# Fitting a minibinder to a PucR helix-turn-helix domain

The target, a PucR C-terminal helix-turn-helix domain-containing protein from Streptomyces, presents a largely helical site of aromatic and aliphatic side chains interspersed with charges. A binder has to cover the nonpolar surface without burying those charges unpaired.

Target sequence: MLLPSPHWVHYADVAPVALMAGDLPAVHDFVAATLGELAQAGPRGATLRETLRTFLTHHRSYAAAAQAMNLHRNSVQYRVQQATALLPDGTHSLDDDFHVRAALLAAHWLGSAVLT

Starting 73-residue minibinder: SEIERLVREAVELKKNVNAGDAREKYRRLKKRLEKVLDELEETGGEGVSEEEKKVFLAALAIFPQISQKLKAQ

This is the structural model for those sequences.
Amino acid sequence: MLLPSPHWVHYADVAPVALMAGDLPAVHDFVAATLGELAQAGPRGATLRETLRTFLTHHRSYAAAAQAMNLHRNSVQYRVQQATALLPDGTHSLDDDFHVRAALLAAHWLGSAVLT
Amino acid sequence: SEIERLVREAVELKKNVNAGDAREKYRRLKKRLEKVLDELEETGGEGVSEEEKKVFLAALAIFPQISQKLKAQ
């Protein structure tokens, strides 16, 4: 299970998994399908994505997100409304917040590689 | 690592989406991925290598494909 030996767990287990997990185009397609127009590159998209990500990671609290971003609550509320309006309709019921949070994290980490 | 195990399980589930327990495996796997996502959001990915980030994000990209196949049944 947890092995202290680094070479068996590290090398042999990682390489085949990495080959099977797919690649950056698959992540790009996931982000594009999940975020829709919110995945567009540029400063407006980046601002809306960061605001929505902060809101979701602060328990959907406008006040907490505003404090974290050093913004007024109304500014956060407006940006969250705009970001949400850019999301595709018909989010899967099994994966409400999960897919959006995952896609926002991918966009945060990978930037233009997964943006449209 | 836990991330590597999650990816292996996601790939295996995608291959075996017609198995009778596939929906249950999907739910359990999703919960485990959600916990990892929570930790990554809280820590900002501190201590997670760039390769592990890519592997985790690949697992997340596989998940909608599994859901679509289960729905098509």

Every structure and outcome here comes from computational prediction, with no experimental measurement. Each mutant is compared with the parent sequence, the best design up to that point, and mutated positions always belong to the binder.

## K53→L

With K53→L, binding would probably be compromised. Both lysine and leucine lie against target W109 from helix 3, but the binder's pose shifts. Lysine's long, flexible chain may suit the indole ring better than a branched one does. The parent is retained.

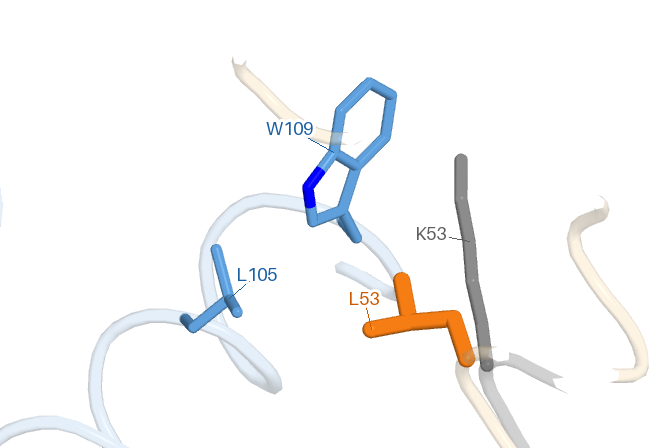
K53→L beside target L105 and W109, with the old side chain gray, the new one orange and target residues blue. Only one of the repeated predictions is pictured each time, with dashes for its possible hydrogen bonds; the text counts only contacts that most of the models share.

## E4→R

E4→R has no appreciable predicted effect, and the parent stands. The helix 1 glutamate only grazes target V9, D13, V14 and V17, and arginine finds no lasting partner. The pose moves and binder A58 leaves target A21, apparently at little cost.

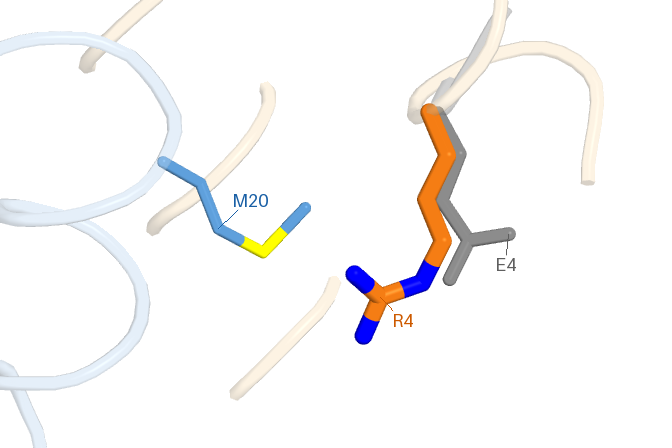
E4→R near target M20, with the old binder laid onto the new pose.

## L37→H

Should the binder carry L37→H, its affinity is expected to fall sharply. Leucine on helix 2 nestles among target F98, R101, A102 and L105. The mutant cannot be placed reliably, so its contacts are unknown, but a polar, flat ring is plausibly a poor match for this mostly nonpolar pocket. It is discarded.

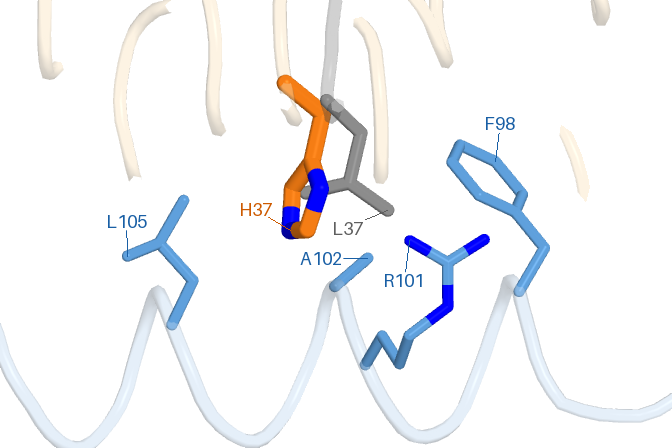
L37→H with target F98, R101, A102 and L105.

## V7→Y

The model suggests that V7→Y raises affinity. Valine on helix 1 contacts target V17 and A21, whereas tyrosine rests on M20. Methionine often pairs well with aromatic rings, which may account for the gain. This mutant becomes the parent sequence.

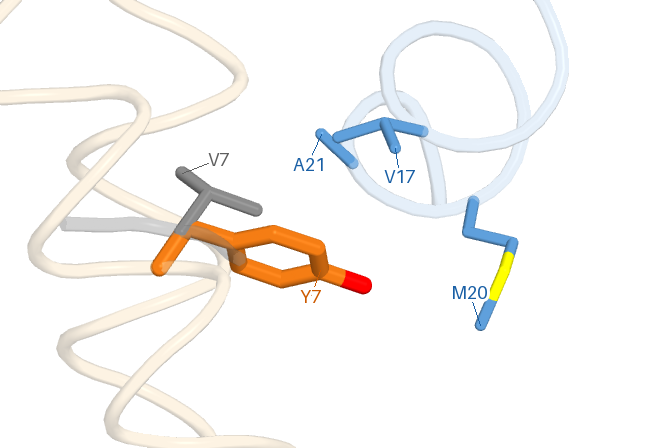
V7→Y with target V17, M20 and A21.

## R8→K

R8→K would probably leave binding untouched. In the current parent this helix 1 arginine has no persistent target contact, and lysine, which conserves the charge, has none either. Arginine stays.

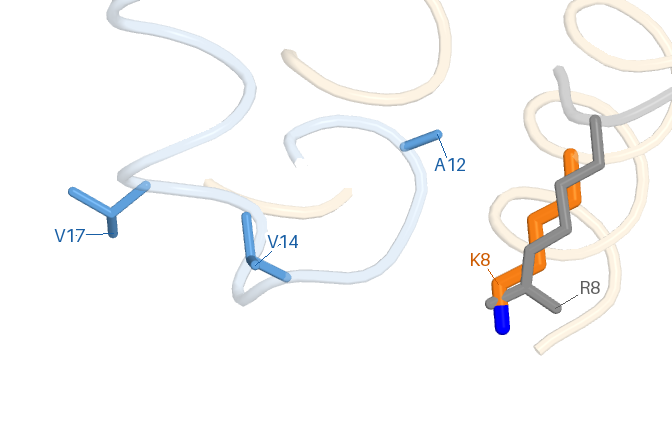
R8→K near target A12, V14 and V17.

## E34→S

The prediction for E34→S is neutral. Serine keeps glutamate's contact with target F98, so neither length nor charge seems necessary at this helix 2 position. The parent is unchanged.

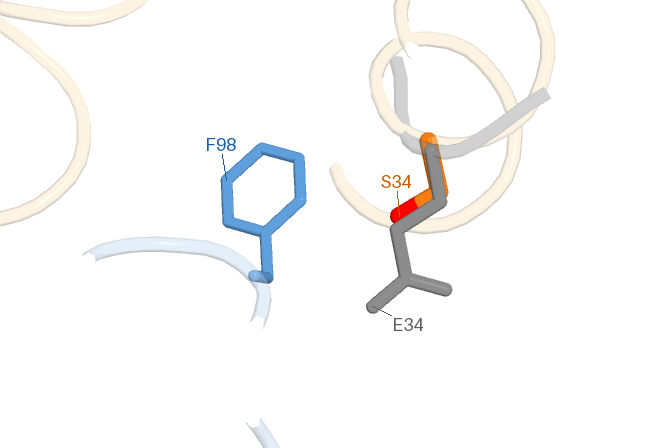
E34→S beside target F98.

## L37→V/F56→L/L57→F

With L37→V/F56→L/L57→F, affinity is expected to drop steeply. Valine only brushes the pocket that leucine fills, and position 56 on helix 3 loses its faint contact with target L105. F57 keeps leucine's partners, target V27, A106, W109 and L110, and adds L105, which binder E41 also reaches. An underfilled pocket at 37 is a plausible cause, but the mutations are not tested separately. None is kept.

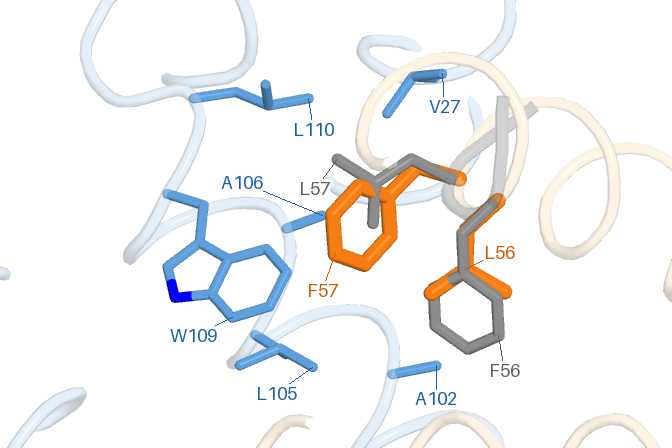
L57→F and F56→L with target V27, A102, L105, A106, W109 and L110.

## E41→R/F56→E/K71→R

The model puts affinity far lower for E41→R/F56→E/K71→R and finds no dependable binding mode. In the parent, E41 on helix 2 touches target T57 and forms a salt bridge with R101; F56 skims target L105, and K71 has no stable partner. Charge reversal opposite R101 could be repulsive, and glutamate at 56 could disturb nonpolar packing, but their shares are unresolved. The mutant is dropped.

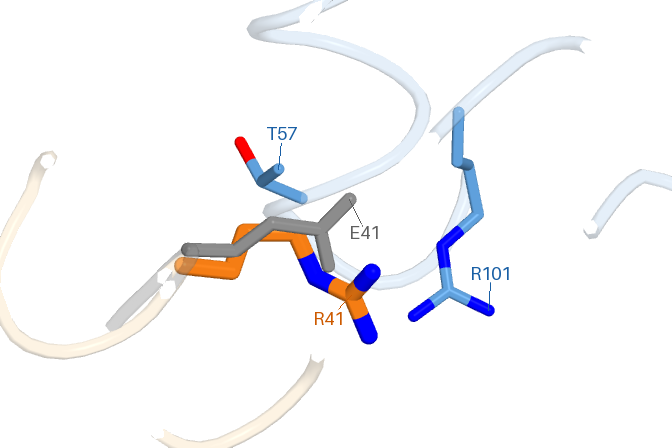
E41→R with target T57 and R101, the mutant laid onto the earlier design's pose.

## L57→W

L57→W would probably impair binding severely. Tryptophan retains target V27, A106 and W109 but trades L110 for L105, while target F30 exchanges binder A61 for L60. The larger ring seems to disturb the seating of helix 3, consistent with the earlier mutant containing F57. Leucine remains.

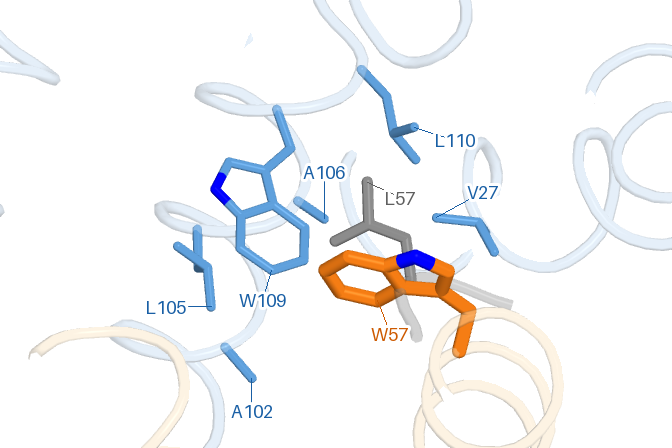
L57→W with target V27, A102, L105, A106, W109 and L110.

## L37→F

L37→F is predicted to be strongly unfavorable and is rejected. Phenylalanine touches the same target residues as leucine, but binder L40 loses target L105. Taken with the histidine and valine mutants, this suggests that the pocket selects for leucine's shape as well as its hydrophobicity.

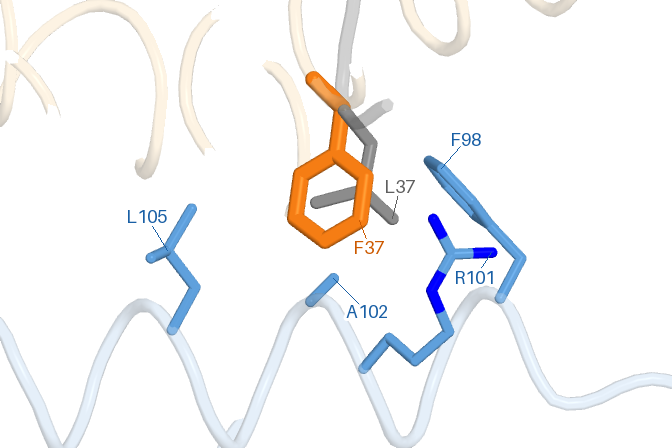
L37→F with target F98, R101, A102 and L105.

## L33→I

Should the binder carry L33→I, its modelled affinity falls. Both isomers contact target F98, so the contacts offer no explanation. Branching at the β-carbon may sit less comfortably in helix 2. The parent is kept.

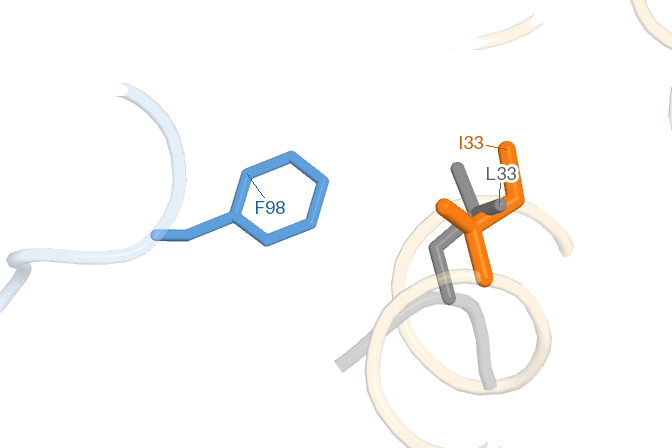
L33→I beside target F98.

## E4→Q/E34→S/K69→M

The model suggests that E4→Q/E34→S/K69→M leaves affinity higher than before. Q4 engages target V17 where glutamate has no steady contact, S34 stays on target F98, and position 69 on helix 3 remains uninvolved. Binder Y7, R8 and K54 gain target D23, V17 and L19, respectively, while binder L40 loses L105.

Because E34→S is neutral alone, the gain probably involves the other mutations or the combination. Removing a charge at position 4 may ease helix 1 onto the target. All three are carried into the new parent sequence.

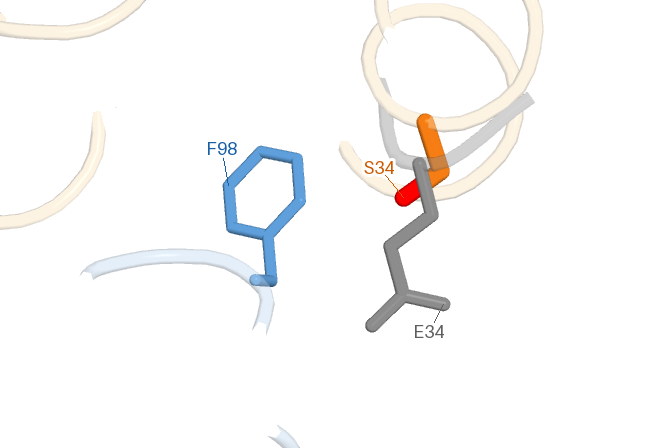
E34→S, from the triple mutant, beside target F98.

## P64→W

P64→W would probably improve binding. Tryptophan keeps proline's contacts with target F30 and H99 and extends to A33; binder L57 also gains target L105, and F63 gains H99. The indole likely covers more nonpolar surface, and removing proline may regularize helix 3. This mutant is the new parent.

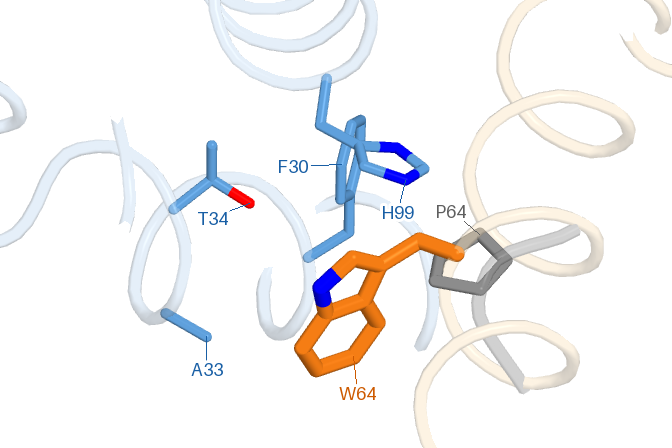
P64→W with target F30, A33, T34 and H99.

## R8→S

R8→S makes no clear difference to predicted binding and is not adopted. Arginine's glancing contact with target P16 disappears, as does the packing of binder Q4 on that proline. As with lysine, the result suggests that position 8 contributes little.

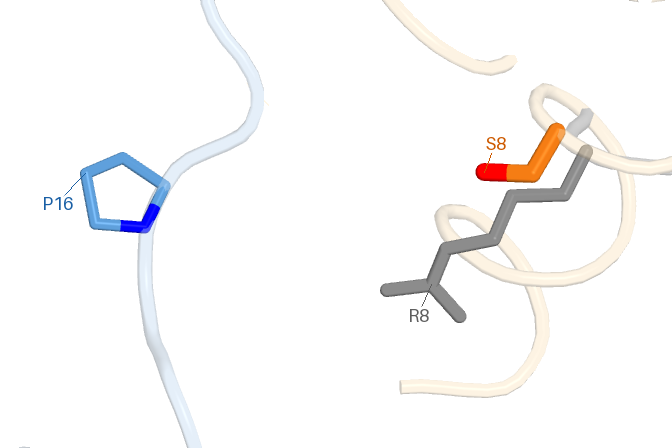
R8→S near target P16.

## L33→F/G45→W/Q65→W

Affinity is expected to decline greatly with L33→F/G45→W/Q65→W. F33 still contacts target F98. W45, replacing a loop glycine that grazes target W109, presses on L105 and W109, while W65 on helix 3 only skirts target A26 and D29. Binder Q4, Y7 and L40 lose target P16, D23 and W109, respectively. The added bulk may displace existing packing, or the loop may need glycine's flexibility; no single mutation can be blamed. The parent stands.

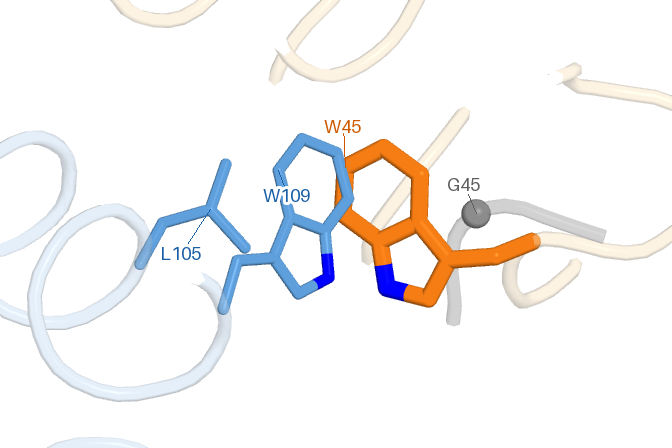
G45→W with target L105 and W109.

## L33→N

The model suggests that L33→N leaves affinity about where it was. Asparagine maintains the contact with target F98, although binder L57 loses L105. Hydrophobicity thus appears dispensable here. Like leucine, asparagine lacks isoleucine's β-branch, which fits a shape preference, though isoleucine is tested in an earlier parent. Leucine is retained.

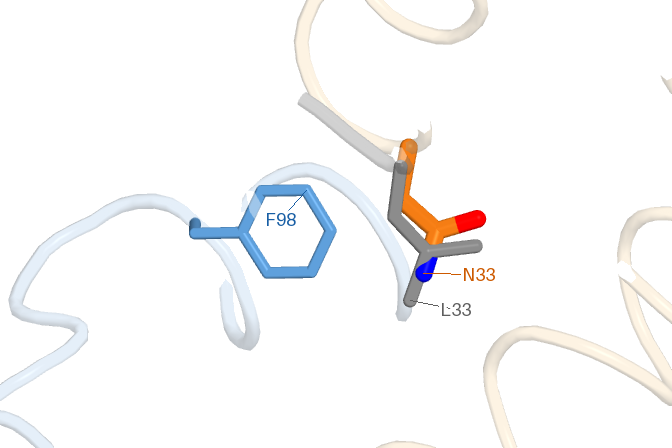
L33→N beside target F98.

## A58→I

With A58→I, binding would probably be much the same. Isoleucine on helix 3 keeps alanine's contact with target D23 and adds M20, which binder K54 also reaches. However, binder Y7 loses its hydrogen bond and packing with D23, and Q4 leaves target P16. Gains and losses may cancel, and alanine stays.

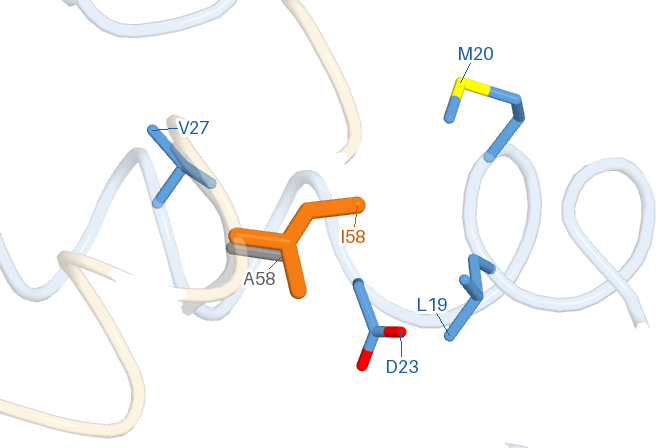
A58→I with target L19, M20, D23 and V27.

## Final design and requirements of the site

The best design carries E4→Q/V7→Y/E34→S/P64→W/K69→M. Its predicted binding is far better than that of the starting design, and its interface is modelled with confidence.

Final sequence: SEIQRLYREAVELKKNVNAGDAREKYRRLKKRLSKVLDELEETGGEGVSEEEKKVFLAALAIFWQISQMLKAQ

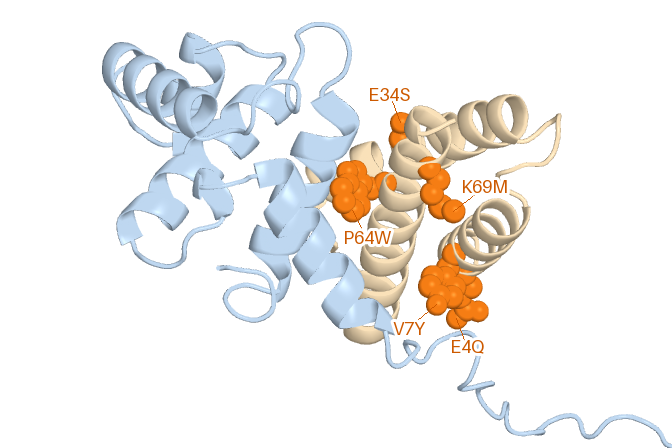
The final complex, with the target pale blue, the binder pale orange and side chains that differ from the start as orange spheres.

The predictions favor a core of leucines: binder L37 against target F98, R101 and A102, and binder L57 among target V27, L105, A106, W109 and L110. Binder L60, A61 and F63 extend this nonpolar surface. Aromatic rings are favored at position 64, where tryptophan covers target F30, A33 and H99, and at position 7, where tyrosine hydrogen-bonds to target D23 in the final model. Lysine is preferred to leucine at 53, beside target W109.

Modelled salt bridges join binder D38 and E41 to target R101, and binder K30 to target D96, although none is tested in isolation. Binder positions 8, 34 and 58 tolerate the substitutions tried. The predictions argue against rings at 37 or 57 and isoleucine at 33. On the weaker evidence of combined mutants, they also discourage shortening L37, reversing the charge of E41 and adding several bulky aromatics at once around the core.